# Fitting a nanobody to a putative pre-16S rRNA nuclease

This site on the putative pre-16S rRNA nuclease of the Parcubacteria group posed a mixed chemical problem. Leucines and phenylalanines lay between an acidic helix and a strand edge, so a binder had to cover hydrophobic surface while accommodating charges and backbone polar groups.

Target sequence: MNLLAVDFGEKNIGLAFCDTEIKLPLSLESLRVETEEQALQEISETIKSRNIELAVFGLPLNFEFKETKQSQKTRDFAAKLEEKLGVKIYFINEVLSSLLASRLKESSKNTHSSSALLLLEDYLDKLEEQAK

Starting nanobody: QVQLQESGGGLVQPGGSLRLSCAASGRIFSNSYNSWFRQAPGKEREFVAVARWSRGSTFYADSVQGRFTVSRDDAKNTVYLQMNSLKPEDTAVYYCAIVEPWVPEEGGGYWGQGTQVTVSS

Folding the sequences together gives this model.
Amino acid sequence: MNLLAVDFGEKNIGLAFCDTEIKLPLSLESLRVETEEQALQEISETIKSRNIELAVFGLPLNFEFKETKQSQKTRDFAAKLEEKLGVKIYFINEVLSSLLASRLKESSKNTHSSSALLLLEDYLDKLEEQAK
Amino acid sequence: QVQLQESGGGLVQPGGSLRLSCAASGRIFSNSYNSWFRQAPGKEREFVAVARWSRGSTFYADSVQGRFTVSRDDAKNTVYLQMNSLKPEDTAVYYCAIVEPWVPEEGGGYWGQGTQVTVSS
């Protein structure tokens, strides 16, 4: 199964890819977009070209684990992708993973894709835990 | 389902040390994030430390880097915060939090009730 993790933002979008049979997550080049339509188009092309079956989105909840304006935008965007492509959507609480990723950026210019990589790793850990 | 109980707070002199404990009742998944936050009177709750145990990563706020250390004892289902070289500005209520990132409906997060740390001469 081919997975795409998406760290969604209005201007910068982090991406990571994994084949669940190989279980080796890879950061992809992040996207810089000017509009939501551009983001939708570019992510849709990635989904098609890589035969993505599941898109994992990080939810930027607040520290009280409640929805924010950005988490609602993330949900709305993911719903548009699902409607357009029929790709399955899965959400992961990224409150603490985003903090960890911000510190990893010291040696990398691709901070958003580093966050997406953590989302994929967390999803793979979920699958491993469920297999037990 | 999971309840967290912090302990180990108290009054300590500047330069002293304390070890906070966060005991969890109930099942904690091995891939959880364990974290500590603190809140001083009249201030917002702020991040102190986070550990991602499944992947062996830890991260600390700049204000505590090099002085605080997070650890876990899986057999006791307990997370620790070792606080060394304490300063008056470390005075706060310390909260333990656990996030299970893959439980999205509830936000996958649990907070303890807090333990008071006071650093004063």
């Amino acid at each position: 199964m081919n997975l795409l993790a998406v760290d969604f933002g209005e201007k910068n979008i982090g991406l990571a890819f994994c084949d669940t049979e190989i279980k080796l997550p890879l950061s992809l080049e992040s996207l810089r977009v000017e509009t939501e339509e551009q983001a939708l188009q570019e992510i849709s092309e990635t989904i098609k070209s890589r035969n993505i079956e599941l898109a994992v989105f990080g939810l930027p909840l607040n520290f009280e684990f409640k929805e924010t304006k950005q988490s609602q935008k993330t949900r709305d965007f993911a719903a548009k992708l699902e409607e357009k492509l029929g790709v399955k959507i899965y959400f992961i609480n990224e409150v603490l993973s985003s903090l960890l990723a911000s510190r990893l950026k010291e040696s990398s210019k691709n901070t958003h894709s580093s966050s997406a990589l953590l989302l994929l790793e967390d999803y793979l850990d979920k699958l491993e835990e469920q297999a037990k | 389902q999971v309840q967290l109980q912090e302990s180990g707070g108290g009054l300590v002199q500047p330069g002293g040390s304390l070890r906070l404990s966060c005991a969890a009742s109930g099942r904690i998944f091995s891939n959880s994030y364990n974290s500590w936050f603190r809140q001083a009177p009249g201030k917002e709750r702020e991040f102190v430390a986070v550990a991602r145990w499944s992947r062996g990563s830890t991260f600390y706020a700049d204000s505590v880097q090099g002085r605080f250390t997070v650890s876990r004892d899986d057999a006791k289902n307990t997370v620790y915060l070792q606080m060394n070289s304490l300063k008056p500005e470390d005075t706060a209520v310390y909260y333990c939090a656990i996030v299970e990132p893959w439980v999205p409906e509830e936000g996958g997060g649990y907070w303890g009730q807090g333990t008071q740390v006071t650093v004063s001469s």

All structures and binding changes here were computed, not observed in experiments. Every swap was in the binder, and numbering runs sequentially along each chain rather than by an antibody scheme.

## 1. Positions 33 and 110

Swapping tyrosine 33 to aspartate and tyrosine 110 to histidine gave a poorer predicted binder than the start, which remained the running best. In CDR1, Tyr33 had covered target Leu96 and Ser97 and hydrogen-bonded to Asp122, while CDR3's Tyr110 only grazed target Phe65. The mutant could not be placed reliably, so its contacts were unknown.

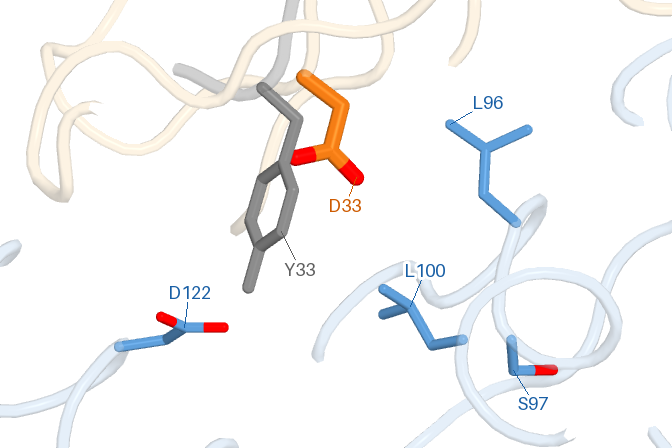
Tyrosine 33 to aspartate near target Leu96, Ser97 and Asp122, with the old side chain gray, the new orange and target residues blue. In every panel, a dashed line is a polar contact in that particular model; the text follows the consensus of the predictions, so the two can differ.

## 2. Position 31

With asparagine 31 to threonine, the mutant came out ahead in the prediction and became the running best. Either CDR1 side chain rested against target Asp125, and binder Arg55 lost its hydrogen bond to the target's Glu121 backbone. These contacts did not explain the gain.

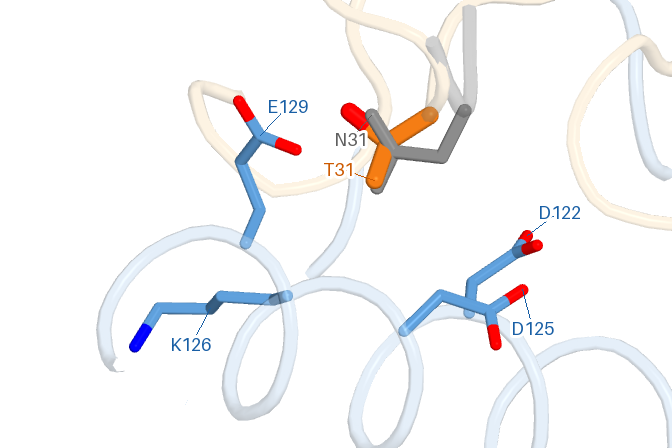
Asparagine 31 to threonine near target Asp125 and Glu129.

## 3. Positions 31, 54 and 101

Threonine 31 to lysine, serine 54 to histidine and proline 101 to methionine made a far poorer predicted binder and were dropped. Lys31 formed a salt bridge with target Asp125, position 54 moved its hydrogen bond from that aspartate to target Asp122, and Met101 kept proline's contacts. However, the binder shifted and its Tyr33 lost target Ser97 and Asp122, which may have outweighed the new charge pair.

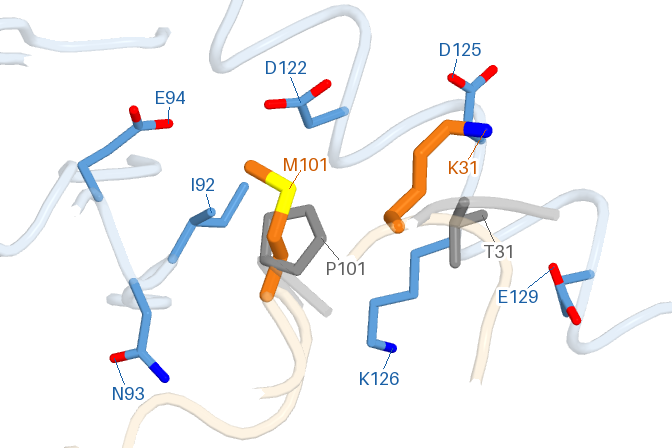
Proline 101 to methionine and threonine 31 to lysine near target Asn93, Asp122 and Asp125.

## 4. Positions 32, 102 and 104

Combining serine 32 to tyrosine, tryptophan 102 to glycine and proline 104 to aspartate gave a better predicted binder, the new running best. In CDR3, Gly102 kept the backbone hydrogen bond to target Tyr90 but gave up tryptophan's contact with target Lys126. Position 104 moved from target Phe91, Ile92 and Asn93 onto Tyr90, while neither residue at 32 made lasting contact. The binder also shifted, adding framework contacts with target Phe63 and Glu64. No single swap could be credited.

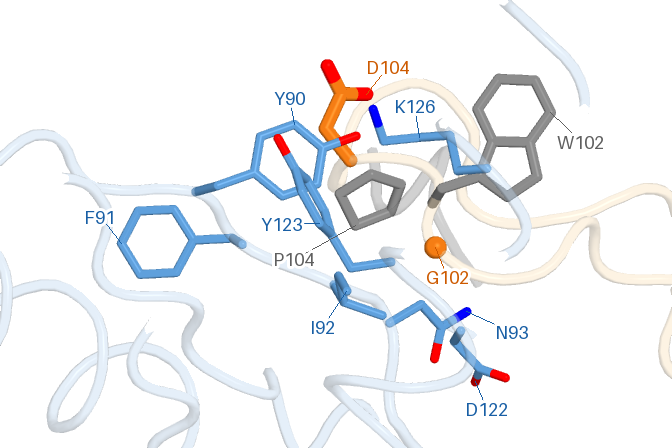
Tryptophan 102 to glycine and proline 104 to aspartate near target Tyr90, Phe91 and Lys126.

## 5. Positions 52 and 57

The mutant with arginine 52 to lysine and serine 57 to methionine was expected to be a stronger binder and became the running best. In CDR2, Lys52 preserved the salt bridges to target Asp122 and Asp125. Serine had touched only target Leu100, whereas methionine also reached Leu104 and Leu118. Its flexible, nonpolar chain plausibly suited these leucines, though the swaps were not tested separately.

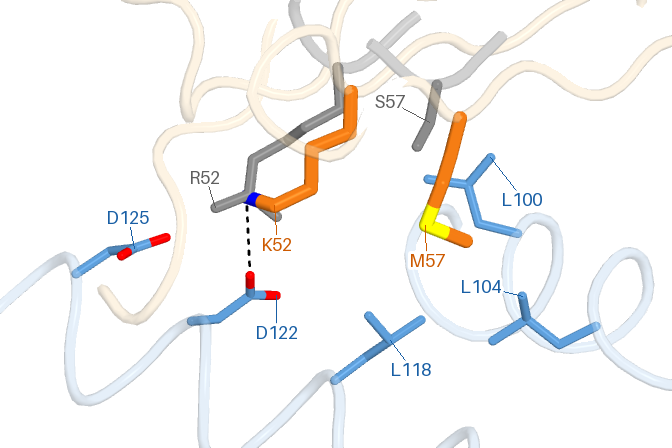
Arginine 52 to lysine and serine 57 to methionine near target Leu100, Leu104, Leu118, Asp122 and Asp125.

## 6. Positions 97 and 99

Alanine 97 to tyrosine with valine 99 to phenylalanine came out far behind in the prediction, leaving mutant 5 the running best. Both small residues had touched target Phe65. Tyr97 added target Leu96, while Phe99 traded Phe65 for target Asn93. The rings may have displaced CDR3, whose Asp104 lost its backbone hydrogen bond to target Tyr90.

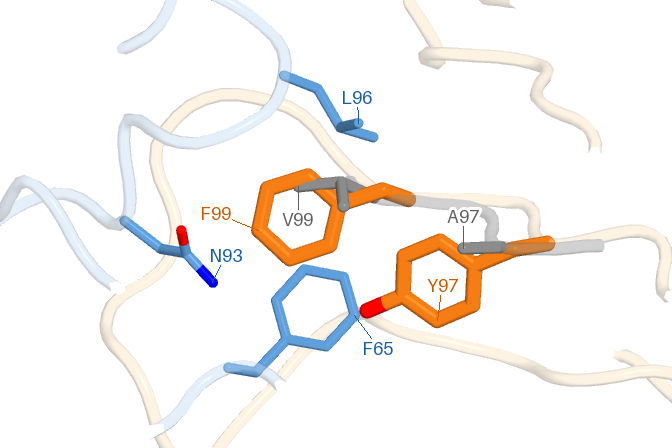
Valine 99 to phenylalanine and alanine 97 to tyrosine near target Phe65, Asn93 and Leu96.

## 7. Positions 58 and 102

Swapping threonine 58 to glutamine and glycine 102 to methionine produced a much poorer predicted binder, which was discarded. Gln58 lost threonine's backbone hydrogen bond to target Arg103. Met102 lay against target Tyr90, Ile92, Tyr123 and Lys126, but the binder's backbone at 102 and 104 no longer bonded to Tyr90.

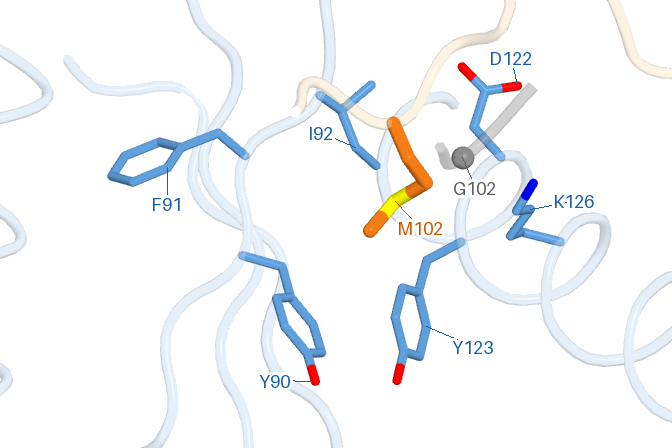
Glycine 102 to methionine near target Tyr90, Ile92, Tyr123 and Lys126.

## 8. Position 102

On its own, glycine 102 to leucine came out far behind the running best in the prediction. Leucine touched target Tyr90, Tyr123 and Lys126, and again the backbone hydrogen bonds to Tyr90 disappeared. This suggested that bulk here disturbed the loop's fit by more than the added contact repaid.

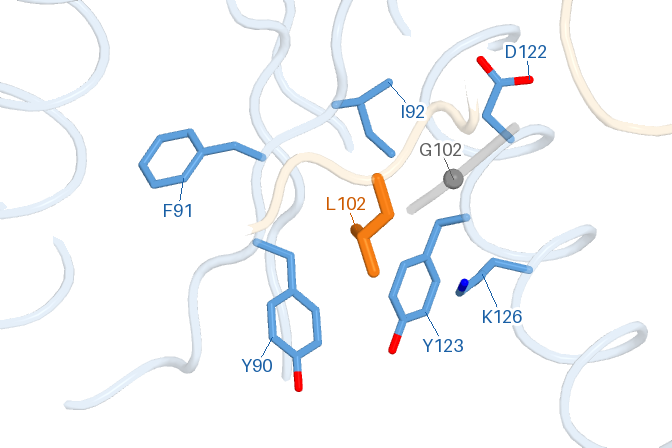
Glycine 102 to leucine near target Tyr90, Tyr123 and Lys126.

## 9. Positions 102 and 104

With glycine 102 to tyrosine and aspartate 104 to methionine, the mutant was expected to be a weaker binder and was set aside. Tyr102 met the same target residues as Met102 had, while Met104 merely brushed target Asn93. The backbone bonds to target Tyr90 were lost, as was binder Glu105's salt bridge to target Arg75, again suggesting a displaced loop.

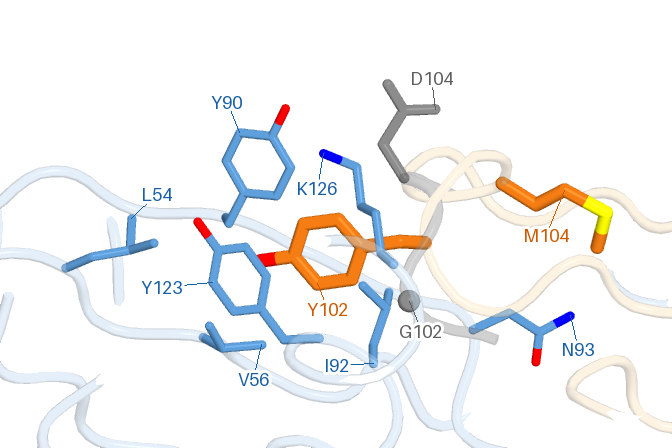
Glycine 102 to tyrosine and aspartate 104 to methionine near target Tyr90, Asn93 and Tyr123.

## 10. Position 32

Tyrosine 32 to glutamate yielded a poorer predicted binder than the running best. Neither residue contacted the target consistently, although binder Val103 lost target Lys126. Repulsion from the acidic helix was possible, but the contacts offered no clear explanation.

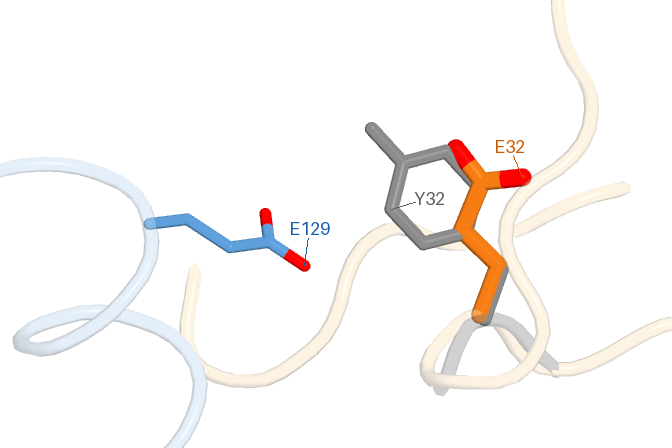
Tyrosine 32 to glutamate near target Glu129.

## 11. Positions 33 and 58

Together, tyrosine 33 to serine and threonine 58 to glutamine came out far behind in the prediction and were not kept. Tyr33 had spanned target Leu96, Ser97 and Leu100 and hydrogen-bonded to Asp122, whereas serine scarcely reached Leu96. Gln58 lost the bond to target Arg103, the binder shifted, and its Lys52 lost the salt bridge to target Asp125. Removing the ring probably hurt, though Gln58 may have contributed.

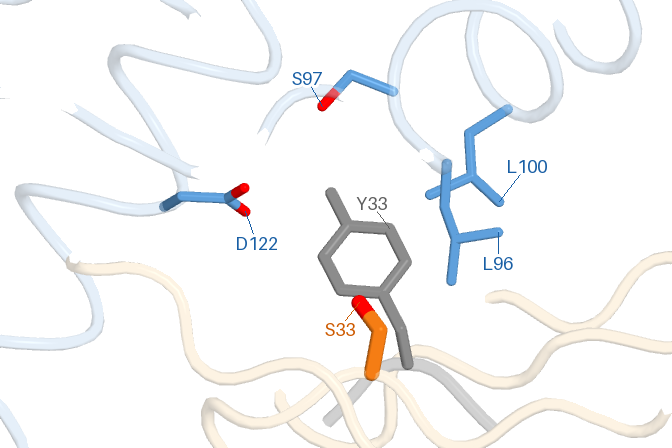
Tyrosine 33 to serine near target Leu96, Ser97, Leu100 and Asp122.

## 12. Positions 29 and 59

Phenylalanine 29 to arginine and phenylalanine 59 to asparagine left the prediction about level, so the running best stood. Arg29 turned a glancing contact with target Glu129 into a salt bridge but approached the like-charged target Lys132. Phe59 had leaned on target Leu99 and Arg103; asparagine kept Arg103 and hydrogen-bonded to target Ser102 and the Leu99 backbone. Gains and losses may have cancelled.

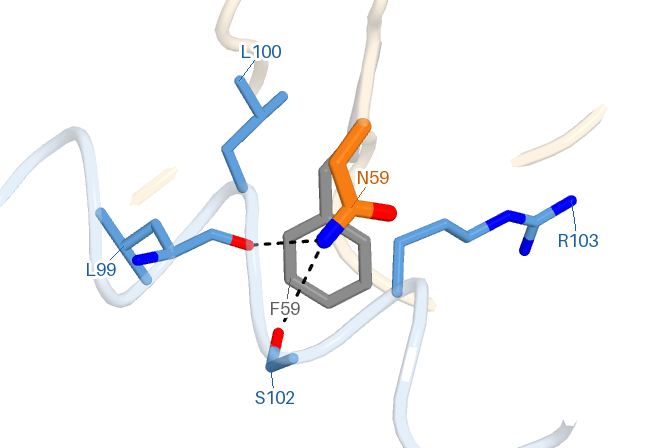
Phenylalanine 59 to asparagine near target Leu99, Ser102 and Arg103.

## 13. Positions 29, 99 and 101

Phenylalanine 29 to valine, valine 99 to threonine and proline 101 to isoleucine made a poorer predicted binder and were dropped. Val29 settled against target Glu129, Thr99 left target Phe65 for Asn93, and Ile101 formed a backbone hydrogen bond with that asparagine. These additions perhaps failed to offset the lost hydrophobic contact and binder Asp104's separation from target Tyr90.

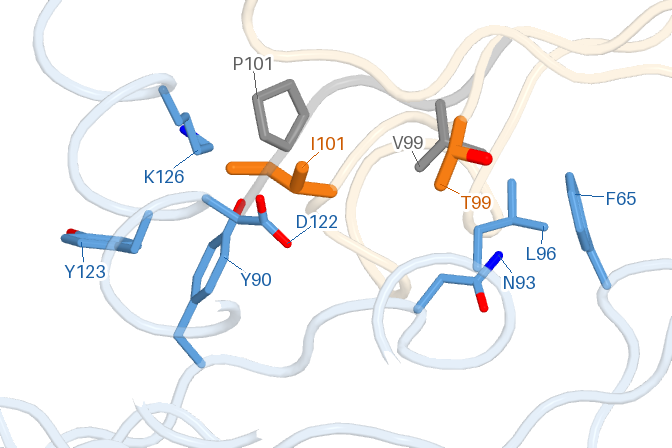
Proline 101 to isoleucine and valine 99 to threonine near target Phe65, Asn93 and Asp122, with the old binder overlaid on the new pose.

## 14. Position 32

After swapping tyrosine 32 to lysine, the mutant was expected to be a weaker binder than the running best. Lysine formed a salt bridge with target Glu129 where tyrosine had no lasting partner, but CDR3 lost contacts with target Tyr90, Asp122 and Lys126. Since either charge fared worse here, tyrosine may have helped indirectly by supporting the loops.

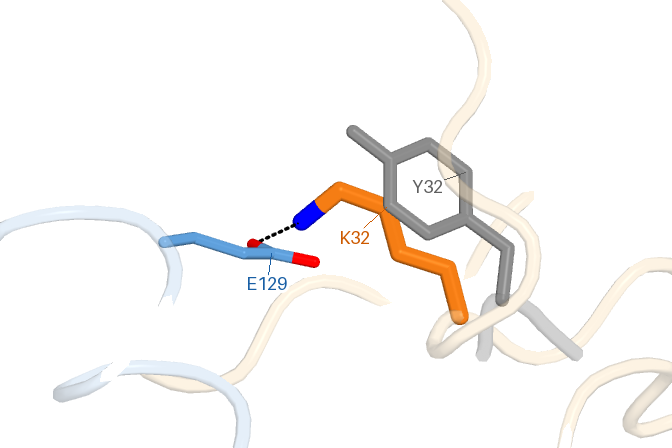
Tyrosine 32 to lysine near target Glu129.

## 15. Positions 29, 57 and 104

Phenylalanine 29 to serine, methionine 57 to serine and aspartate 104 to asparagine came out far behind the running best in the prediction. Ser29 hydrogen-bonded to target Glu129, but Ser57 fell short of target Leu104 and Leu118, and Asn104 lost the backbone bond to target Tyr90. Either loss could have mattered.

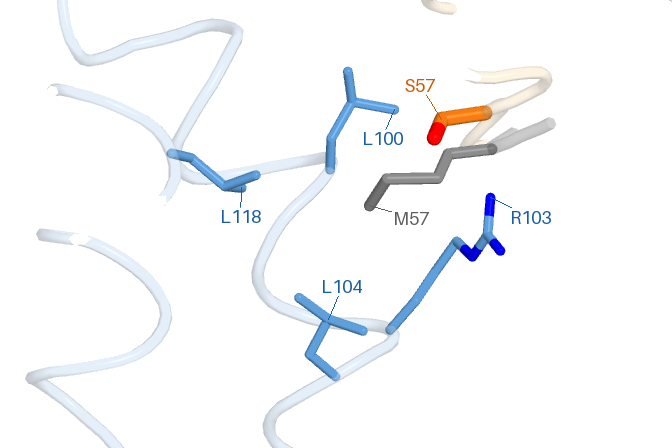
Methionine 57 to serine near target Leu100, Leu104 and Leu118.

## 16. Positions 29 and 104

With phenylalanine 29 to leucine and aspartate 104 to lysine, predicted binding was essentially unchanged, and the running best stayed. Leu29 skimmed target Glu129 as phenylalanine had. Lys104 retained both the contact and the backbone hydrogen bond with target Tyr90, suggesting that backbone placement mattered more than charge here.

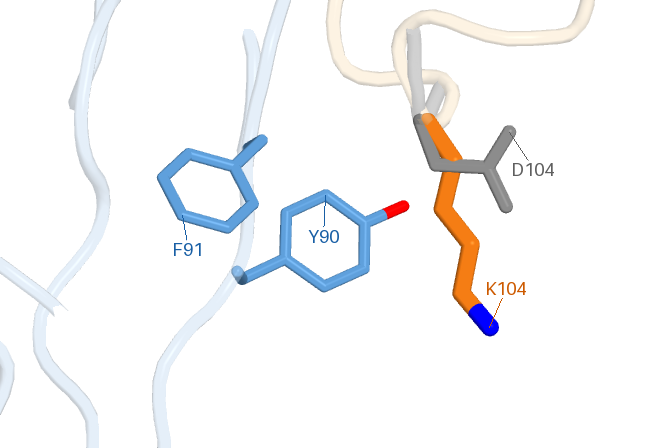
Aspartate 104 to lysine near target Tyr90 and Phe91.

## 17. Positions 59 and 105

Swapping phenylalanine 59 to glutamate and glutamate 105 to aspartate gave a far poorer predicted binder, which was not kept. Glu59 left target Leu99 and touched target Arg103 without forming a salt bridge. The shorter Asp105 kept target Leu59 and the salt bridge to Arg75, but lost the backbone hydrogen bond to target Phe91 and sat near target Glu67. Poorly placed negative charge at either position may have contributed.

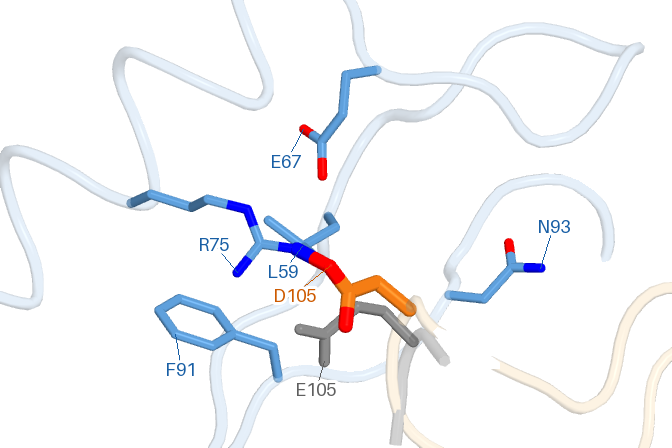
Glutamate 105 to aspartate near target Leu59, Glu67, Arg75 and Phe91.

## The resulting design

Mutant 5 was the overall best, a far better predicted binder than the start, with a confidently modelled interface. It carried Thr31, Tyr32, Lys52, Met57, Gly102 and Asp104.

Final sequence: QVQLQESGGGLVQPGGSLRLSCAASGRIFSTYYNSWFRQAPGKEREFVAVAKWSRGMTFYADSVQGRFTVSRDDAKNTVYLQMNSLKPEDTAVYYCAIVEPGVDEEGGGYWGQGTQVTVSS

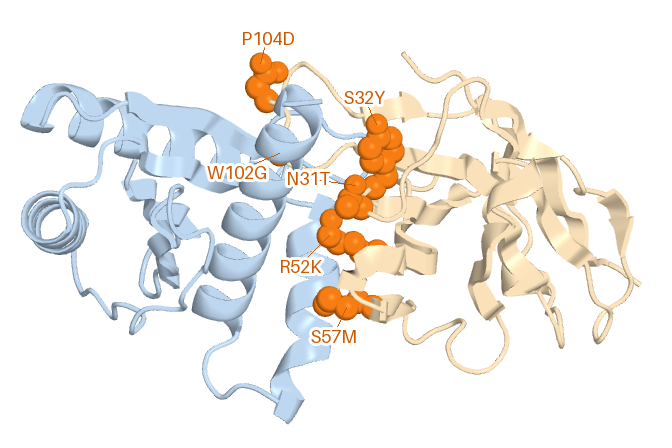
The final complex, with the target pale blue, the binder pale orange and side chains that differ from the start as orange spheres.

## What this target wants

Along the target's helices, the predictions favored a binder with tyrosine at 33 spanning target Leu96 and Asp122, a positive residue at 52 facing the aspartates, and a long nonpolar chain at 57 covering the leucines. Near target Phe63 and Phe65, the favored design paired framework aromatics with small nonpolar residues at 97 and 99. Much of this evidence came from combined swaps.

At the strand edge, the predictions favored glycine at 102 and a CDR3 backbone that hydrogen-bonded to target Tyr90 and Phe91, with binder Glu105 reaching target Arg75. Binder positions 29, 59 and 104 tolerated some changes. The predictions argued against bulk at 102, paired rings at 97 and 99, charge at 32, and new side-chain contacts gained at the expense of those backbone bonds.